User: The target is a bacterial GYD domain protein: MSKYLFKSRLAPEGLKGLLSEGATARREAVERMVEGLGGRVESMYWAFGDDDVYVTAELPGNTSAAAMGMVVSSVGGVRTSTVVLLSADEIDEAARQKVQYRAPGA

The starting antibody Fv, numbered sequentially along each chain, is: VH: QVQLVQSGAEVKKPGASVKVSCKGSGYTFTYFAMHWVRQAPGQRLEWIGEIVPNIDKIRYNQKFKGRVTLTVDISASTAYMELSSLRSEDTAVYYCARNQFMVFGAAIWGQGTLVTVSS VL: DVVMTQSPLSLPVTPGEPASISCRSSQSFSGLLEGLFINWYLQKPGQSPQLLIYGASNRASGVPDRFSGSGSGTDFTLKISRVEAEDVGVYYCMQALHKPNTFGQGTKVEIK

The two are predicted to dock like this:
């Protein structure tokens, strides 16, 4: 399982849907989408910044995360971007990776 | 090609249990939820539940709570539905079904498994 | 449970004629993402159900363009612009958002 952050900006039609049905119903829809893709929602929050909605989720991998982004983008009224999140352990593992480099003239 | 192949027909007596298998092939088993649906003779389709394989997250139709158990064997790419304390009204065809890209809910269906409960 | 109510329950048609099936839900699906969870299926005689329409209006792969879906909120419609003999069977609408997932009663389409 890998972790992803989905950042979304709502157009006026997306906001009207949220106001009419409530944030709880919207969270349920997102949870069902992520579960259908083999994952789990970790957190979901609405914000007052550059993006309106922030979702963190565990998904099987990049293909699943791409699918989530495509589905949400396909409905219109929402723009989303996807950020791959790495744990501290994954960063430590990356730091231990050996990168071979041949210096010129050696 | 994606395929869901279910175990064969079963005849059971009231009070017994049945375990139906559903083997997935042609895809990565952990990337999709698996649903179970049944259809009694002449009746509508009825959702039993769903399982998210790698997370062991399960949702059950409350109608079957306490009698149904959904499990997976990831190494065998196989999902199982076990129904206990069988009654004659549990006679039905039992289907497994998988989600698909852009489809949230049953998209690709197994061939069905007839379970007959009779004394 | 969310109740999905289909009308009509029986639909005899003449080949080449249009057909229309309605599905009404007891809860609204008017949010931007909620329509993604409305599907239509065809169960031909002796077969497993097959997906026809997903997300209220999208044809599944291999489904002829004579099938179309529409609707939002509580009212959804499946249309067949020109019924063919292979279209006979029972059509089901279904919602996949709320637990339990629920199907309509089915609409039997048959050639008269």
């Amino acid at each position: 399982m890998s972790k992803y952050l989905f950042k979304s900006r709502l157009a006026p039609e997306g906001l009207k849907g949220l106001l009419s049905e409530g944030a709880t119903a919207r969270r349920e829809a997102v949870e069902r989408m992520v579960e259908g893709l083999g994952g789990r929602v970790e957190s979901m929050y609405w914000a007052f910044g550059d993006d309106d909605v922030y979702v963190t989720a565990e998904l099987p991998g990049n293909t699943s995360a791409a699918a989530m982004g495509m589905v949400v983008s396909s409905v219109g009224g929402v723009r989303t971007s996807t950020v791959v999140l790495l744990s501290a352990d994954e960063i430590d593992e990356a730091a231990r990776q050996k990168v071979q480099y041949r210096a010129p003239g050696a | 090609q994606v395929q869901l192949v279910q175990s064969g027909a079963e005849v059971k007596k009231p009070g017994a249990s049945v375990k139906v298998s559903c083997k997935g092939s042609g895809y990565t088993f952990t990337y999709f939820a698996m649903h179970w649906v049944r259809q009694a003779p002449g009746q509508r389709l009825e959702w039993i539940g769903e399982i998210v394989p790698n997370i062991d997250k399960i949702r059950y139709n409350q109608k079957f709570k306490g009698r149904v158990t959904l499990t997976v064997d990831i190494s065998a790419s196989t999902a199982y539905m076990e129904l206990s304390s069988l009654r004659s009204e549990d006679t039905a065809v039992y289907y497994c079904a998988r989600n698909q890209f852009m489809v949230f809910g049953a998209a690709i269906w197994g061939q069905g498994t007839l379970v007959t409960v009779s004394s | 449970d969310v109740v999905m109510t289909q009308s009509p329950l029986s639909l005899p048609v003449t080949p080449g004629e249009p057909a229309s099936i309605s599905c009404r839900s007891s809860q609204s699906f008017s949010g931007l993402l909620e329509g993604l969870f409305i599907n239509w299926y065809l169960q031909k005689p002796g077969q497993s159900p097959q997906l026809l329409i997903y997300g209220a209006s999208n044809r599944a792969s291999g489904v002829p363009d004579r099938f179309s879906g529409s609707g939002s909120g509580t009212d959804f419609t499946l249309k067949i612009s020109r019924v063919e003999a292979e279209d006979v069977g029972v059509y089901y609408c279904m919602q996949a958002l709320h637990k339990p997932n629920t199907f309509g009663q089915g609409t039997k389409v048959e050639i008269k």

Model: All structures and binding outcomes here are computed predictions, not experimental measurements.

User: What happens with VH Met102 to Pro together with VL Leu32 to Lys?

Model: The pair is predicted to be neutral, so the starting design remains the template, the best design so far on which each variant is built. In CDR-H3, Met102 rests on target Val71, whereas proline makes no lasting contact. In CDR-L1, Leu32 lies against target Gly77, while lysine reaches target Glu13 and hydrogen bonds through its backbone to target Glu21. Elsewhere, VH Phe101 picks up target Val71, and VL Lys99 meets the similarly charged target Arg32. Gains and losses may cancel.

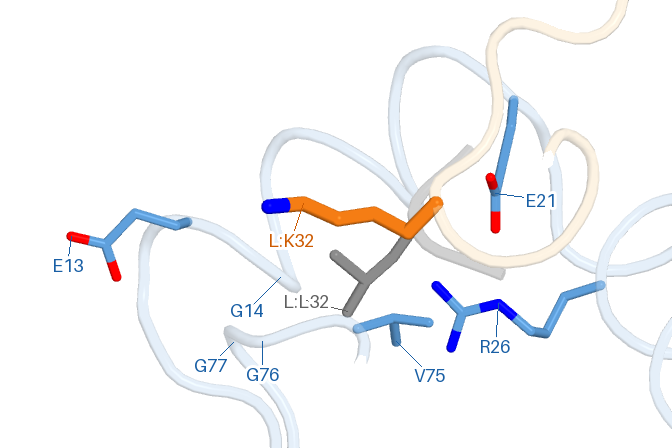
VL Leu32 to Lys, with the old side chain gray, the new one orange, and target residues including Glu13, Glu21 and Gly77 blue. The close-ups each come from a single predicted structure, whose polar contacts are dashed; the description keeps to bonds found in a majority of the models.

User: How about VH Tyr31 to Asp with VL Gly31 to Ser?

Model: This variant is predicted to bind much more weakly. Tyr31 in CDR-H1 leans on target Pro60, and Gly31 in CDR-L1 only grazes target Gly17 and Glu21. The variant has no reliable placement on the target, so its contacts are unknown. Aspartate may be too short or too charged beside the proline, or serine may restrict the VL loop.

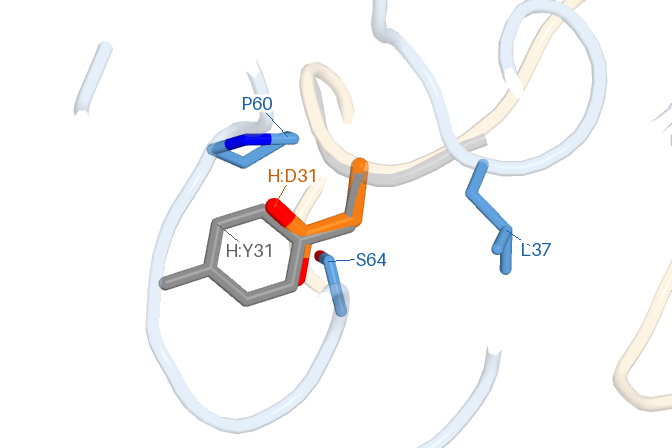
VH Tyr31 to Asp beside target Leu37, Pro60 and Ser64.

User: What does VH Thr30 to Glu do?

Model: It is predicted to be strongly deleterious. This CDR-H1 threonine merely brushes target Gly38 and Pro60, yet with glutamate the bound arrangement becomes uncertain. Such faint contacts do not explain so large a loss.

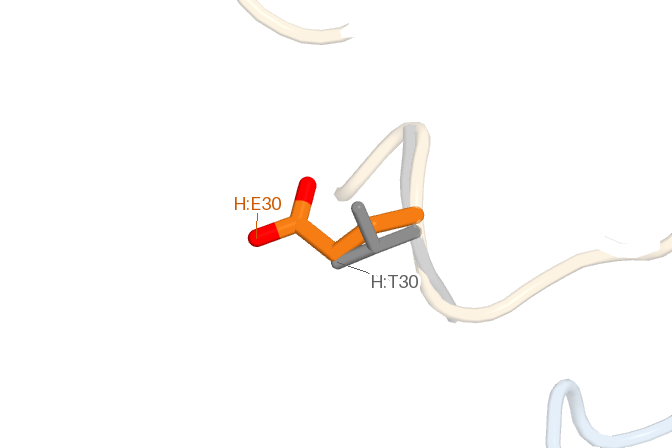
VH Thr30 to Glu, overlaid on the template's pose, with no target residue near enough to draw.

User: And VL Leu33 to Arg combined with VL Leu97 to Val?

Model: The modelled interaction gets much weaker. Leu33 in CDR-L1 sits against target Arg26 and Val75, and Leu97 in CDR-L3 against target Glu28 and Ala29, all helical residues. No dependable complex emerges for the variant. Arginine would plausibly be repelled by target Arg26, and the shorter valine might fall short of the helix, but their effects cannot be separated.

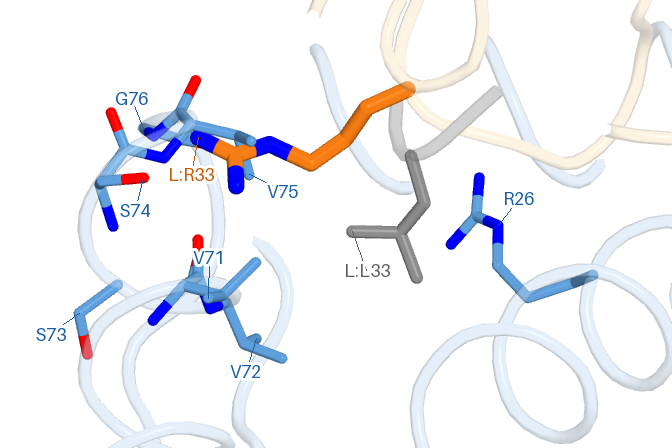
VL Leu33 to Arg, overlaid on the template's pose, near target Arg26, Val71 and Val75.

User: What about VH Thr30 to Ile?

Model: The predicted effect is negative. Threonine's marginal contact with target Gly38 and Pro60 gives way to an unsettled binding position. Isoleucine keeps threonine's branched shape but lacks its hydroxyl. Since glutamate also fares poorly, a small polar side chain may help shape CDR-H1 here.

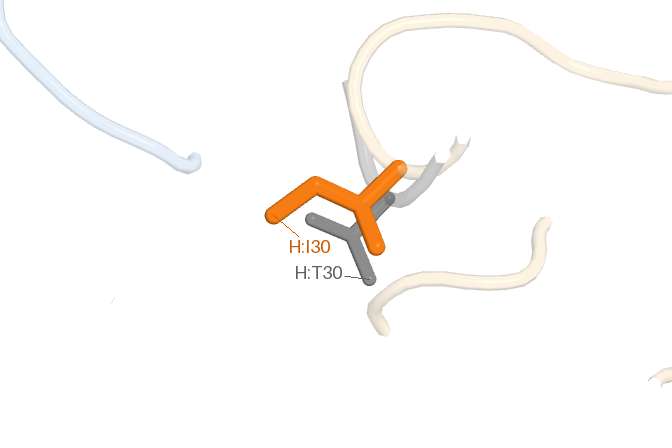
VH Thr30 to Ile, with no target residue close enough to show.

User: How does VL Ser30 to Glu fare?

Model: It is predicted to be harmful. The CDR-L1 serine just skims target Ser20, and the variant cannot be placed with confidence. VL Glu34 already lies near target Glu21, so another negative charge in this loop could add repulsion.

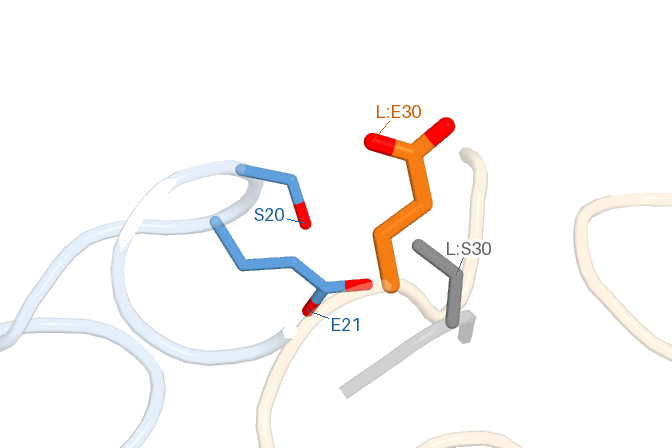
VL Ser30 to Glu, overlaid on the template's pose, beside target Ser20 and Glu21.

User: What if VL Phe29 goes to Tyr?

Model: The variant is predicted to bind more weakly. Phe29 in CDR-L1 has no persistent contact with the target, and the tyrosine version has no well-defined pose, so contacts offer no explanation. The ring may support the loop from within, where a hydroxyl could be hard to accommodate.

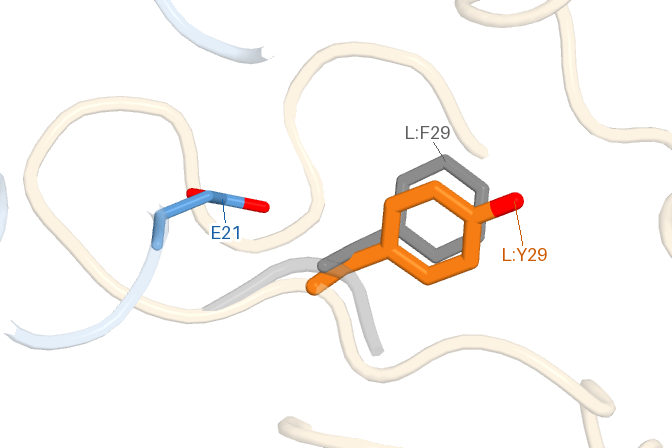
VL Phe29 to Tyr, shown with target Glu21.

User: What comes of VH Tyr31 to Trp plus VH Asn99 to Arg?

Model: Together they are predicted to be very harmful. In the template, VH Tyr31 touches target Pro60, while Asn99 in CDR-H3 fits against target Gly36 and hydrogen bonds to its backbone. The variant's geometry is too uncertain to read. Both replacements are bulkier, and arginine may not fit so close to the target's main chain, though either could be responsible.

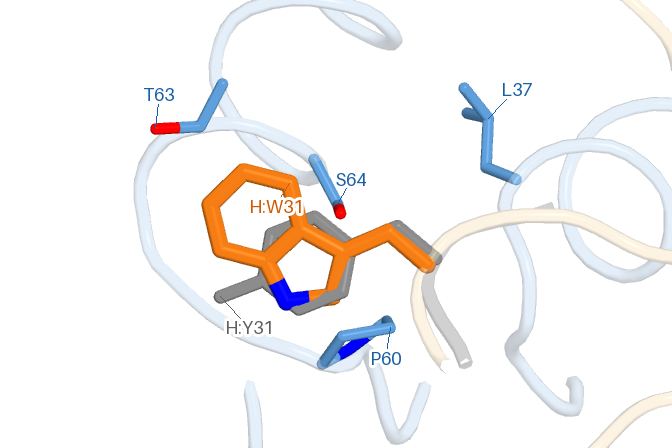
VH Tyr31 to Trp near target Leu37, Pro60, Thr63 and Ser64.

User: And VL Ser30 to Leu with VL Phe37 to Val?

Model: The predicted effect is strongly negative. VL Ser30 hardly reaches target Ser20, but Phe37, also in CDR-L1, covers Ala29, Arg32 and Met33 on a target helix. No convincing bound arrangement remains. Valine probably cannot span that surface as a ring does, although the leucine may contribute to the loss.

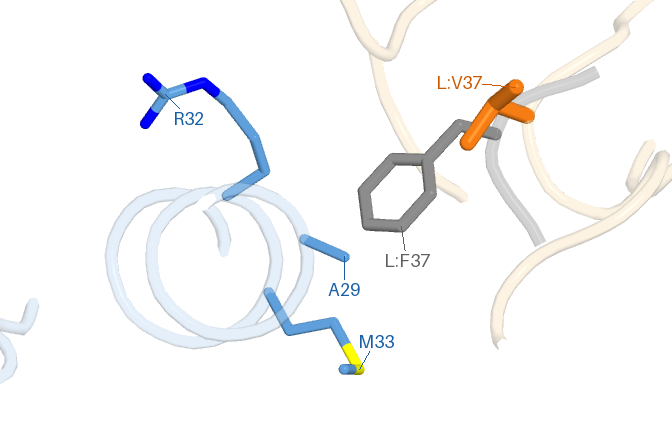
VL Phe37 to Val beside target Ala29, Arg32 and Met33.

User: What about VH Tyr31 to Trp paired with VL His98 to Glu?

Model: This pair is predicted to bind far more weakly. VH Tyr31 rests on target Pro60, and His98 in CDR-L3 lightly touches target Glu28. Where the variant would sit is unclear. Glutamate could repel target Glu28, and tryptophan could crowd the area around the proline. Both variants with this tryptophan do badly, but neither isolates it.

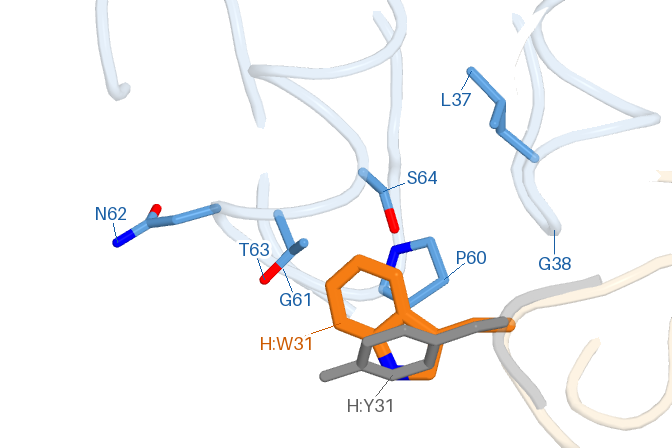
VH Tyr31 to Trp, overlaid on the template's pose, near target Leu37, Gly38 and Pro60 through Ser64.

User: How does VH Tyr31 to Gln compare?

Model: It is predicted to be beneficial, and this variant becomes the template. Glutamine lies against target Pro60 as tyrosine does, so that contact needs no ring. Across the interface, VL Leu32 gains a hydrogen bond from its backbone to target Glu21 and contact with target Arg26. A flexible, uncharged side chain, slimmer than the aromatics and longer than aspartate, may let the whole Fv settle more comfortably.

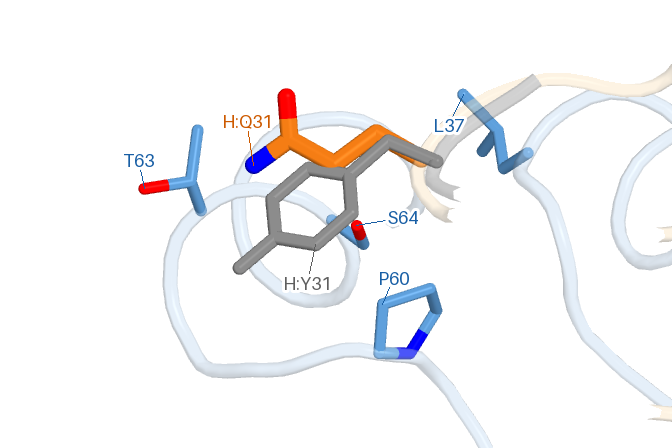
VH Tyr31 to Gln near target Leu37, Pro60, Thr63 and Ser64.

User: On that template, what does VH Val52 to Thr do?

Model: The modelled interaction gets weaker, so valine stays. Val52 in CDR-H2 nestles against target Glu35 and Gly38. Threonine keeps only the glycine contact, and VH Lys57 also stops packing against target Glu35. The two side chains are similar in shape, which suggests that the methyl group replaced by a hydroxyl matters for nonpolar packing.

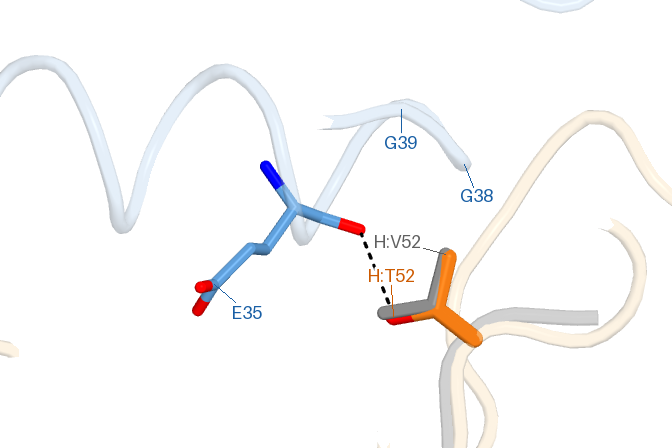
VH Val52 to Thr beside target Glu35, Gly38 and Gly39.

User: And VH Thr30 to Val together with VL Leu97 to Tyr?

Model: They are predicted to be highly deleterious. VH Thr30 only grazes target Gly38 and Pro60, whereas VL Leu97 contacts target Glu28 and Ala29 and hydrogen bonds through its backbone to target Arg32. The variant yields no trustworthy pose. Tyrosine may be too large against the helix, and valine removes the threonine hydroxyl as isoleucine does, so both could contribute.

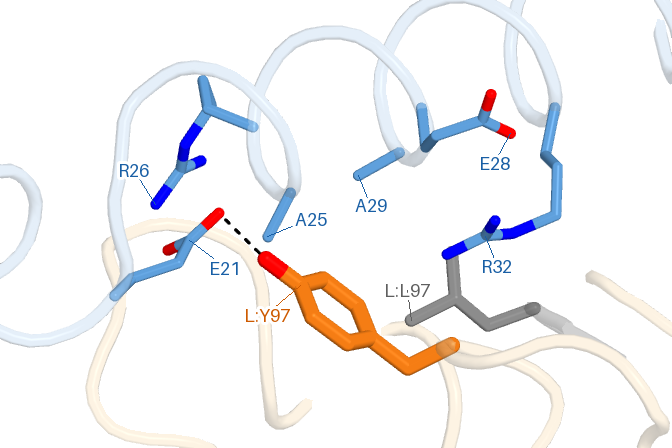
VL Leu97 to Tyr among target residues including Ala25, Glu28, Ala29 and Arg32.

User: What is the effect of VH Gln100 to Gly?

Model: The variant is predicted to bind more tightly, and Gly100 joins Gln31 in the template's VH. Neither glutamine nor glycine at this CDR-H3 position holds a steady contact with the target. However, nearby VH Phe104 regains contact with target Leu37, which it also touches in the starting design. The benefit is probably indirect, with glycine's small size or backbone freedom letting the loop seat its hydrophobic residues.

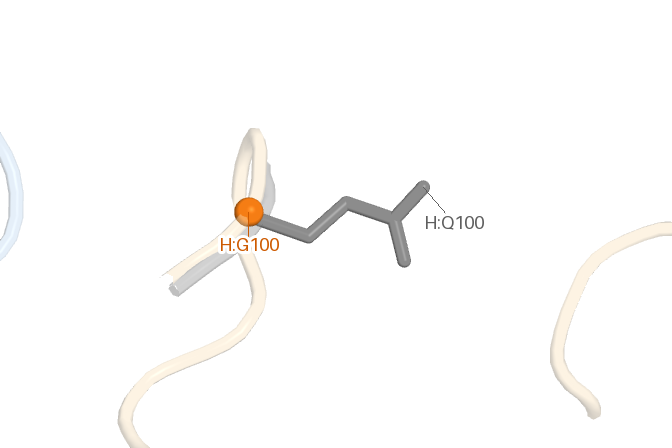
VH Gln100 to Gly, with no target residue within drawing range.

User: How about VH Phe101 to Leu?

Model: It is predicted to be harmless but no improvement, so the template is unchanged. Phenylalanine in CDR-H3 lies on target Ala67 and Met70, while leucine lies on target Thr63 and Ala67. One patch of helical surface appears to be traded for another of similar value.

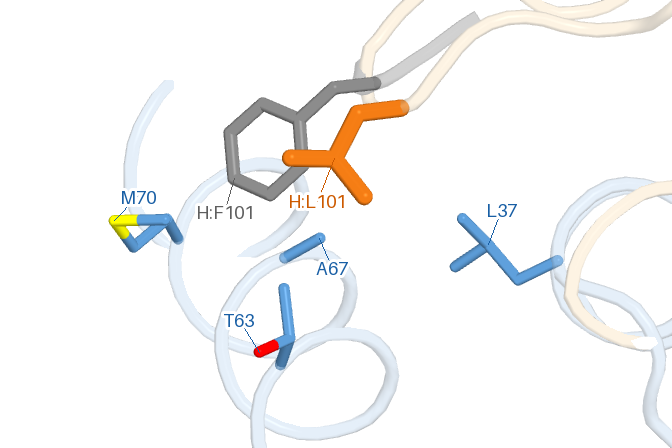
VH Phe101 to Leu beside target Leu37, Thr63, Ala67 and Met70.

User: What happens with VH Asn99 to Thr and VL Phe37 to Trp?

Model: The modelled interaction gets far weaker. Threonine keeps asparagine's contact with target Gly36 and hydrogen bonds to its backbone, and tryptophan covers target Ala29, Arg32 and Met33 as phenylalanine does. The losses lie elsewhere. VH Ala33 loses its packing and backbone hydrogen bond with target Gly36, and VH Glu50 loses its salt bridge to target Arg32, while the positive VL Lys99 moves against that arginine. One or both mutations may shift the target helix within the binding site.

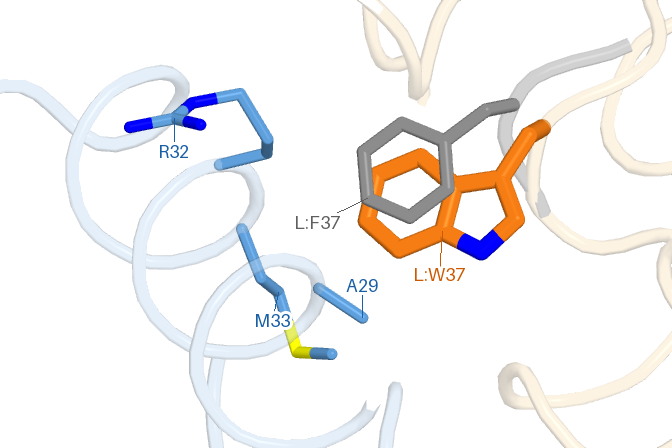
VL Phe37 to Trp beside target Ala29, Arg32 and Met33.

User: And VL Phe37 to Tyr by itself?

Model: That is predicted to be deleterious. The ring still covers target Ala29, Arg32 and Met33, and its hydroxyl adds hydrogen bonds to the target backbone at Ala29 and Met33. Meanwhile, VL Leu36 loses contact with target Met33. A helix backbone is already largely hydrogen bonded, so the new bonds may not repay the cost of burying a hydroxyl and disturbing nonpolar packing.

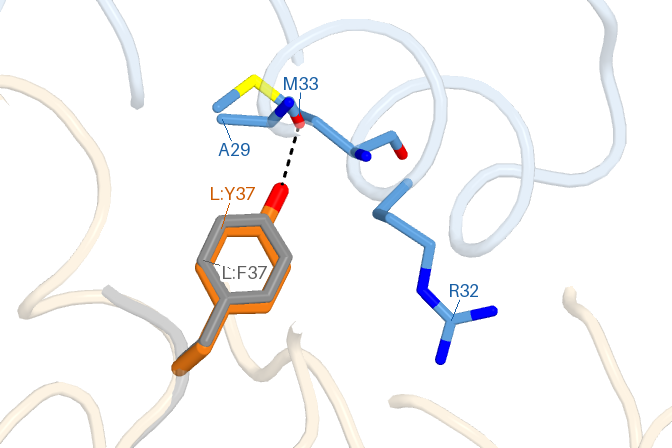
VL Phe37 to Tyr against target Ala29, Arg32 and Met33.

User: What about VH Phe101 to Leu combined with VL Lys99 to Val?

Model: The pair is predicted to be helpful, and both mutations enter the template. Leucine again keeps target Ala67 and exchanges target Met70 for Thr63. In CDR-L3, valine only brushes target Arg32, as lysine does. VH Gln31 gains a backbone-to-backbone hydrogen bond with target Gly38, and VH Met102 gains contact with target Ala67. Because the leucine alone is neutral on the same template, the gain points to valine, at least alongside that leucine. It plausibly helps by removing a positive charge near the target's arginine.

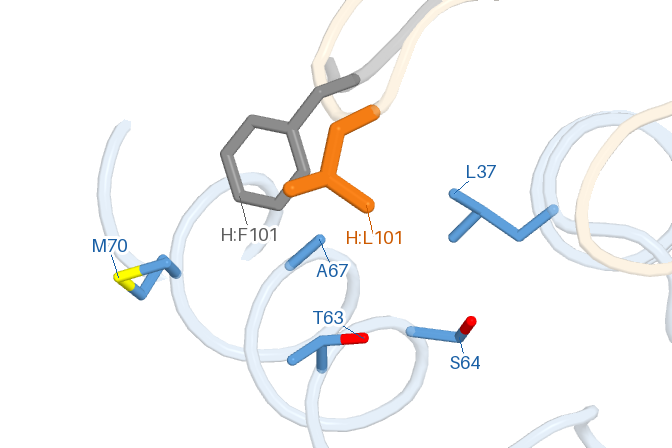
VH Phe101 to Leu near target Leu37, Thr63, Ser64, Ala67 and Met70.

User: Which design comes out best, and what does this target want from a binder?

Model: The best carries VH Tyr31 to Gln, VH Gln100 to Gly, VH Phe101 to Leu and VL Lys99 to Val, and is predicted to bind much more tightly than the start, with a confidently modelled interface. Its sequence is: VH: QVQLVQSGAEVKKPGASVKVSCKGSGYTFTQFAMHWVRQAPGQRLEWIGEIVPNIDKIRYNQKFKGRVTLTVDISASTAYMELSSLRSEDTAVYYCARNGLMVFGAAIWGQGTLVTVSS VL: DVVMTQSPLSLPVTPGEPASISCRSSQSFSGLLEGLFINWYLQKPGQSPQLLIYGASNRASGVPDRFSGSGSGTDFTLKISRVEAEDVGVYYCMQALHVPNTFGQGTKVEIK

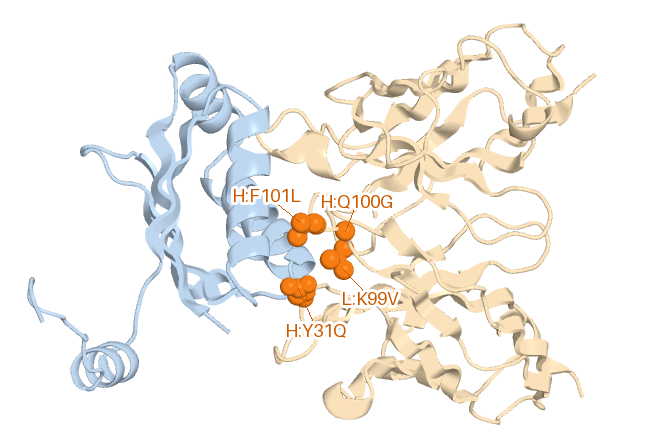
The whole final complex, with the target pale blue, the binder pale orange and side chains that differ from the start as orange spheres.

The predictions favor hydrophobic cover for the target's helices. VL Leu32, Leu33, Leu36 and Phe37, with VH Met102 and Phe104, spread over a surface that includes target Ala29, Met33, Leu37, Val71 and Val75. Phenylalanine is preferred to tyrosine at VL 37, while VH 101 accepts leucine or phenylalanine.

They also favor polar partners for target Arg32: a salt bridge from VH Glu50 and hydrogen bonds from VL Asn101 and the backbones of VL Ala96 and Leu97, with uncharged valine nearby at VL 99. Target Glu35 takes a salt bridge from VH Arg59 and nonpolar packing from VH Val52. The target backbone at Gly36 and Gly38 is met closely by VH Asn99 and the backbones of VH Ala33 and Gln31. Around these contacts, the preferred residues are threonine at VH 30, glutamine at VH 31 and glycine at VH 100.

The predictions argue against adding a hydroxyl at VH 52, VL 29 or VL 37, against glutamate at position 30 of either chain, and against isoleucine at VH 30. They also cast doubt on tryptophan or aspartate at VH 31 and on replacing VH Asn99, VL Leu33 or VL Leu97, though that evidence comes only from paired mutations.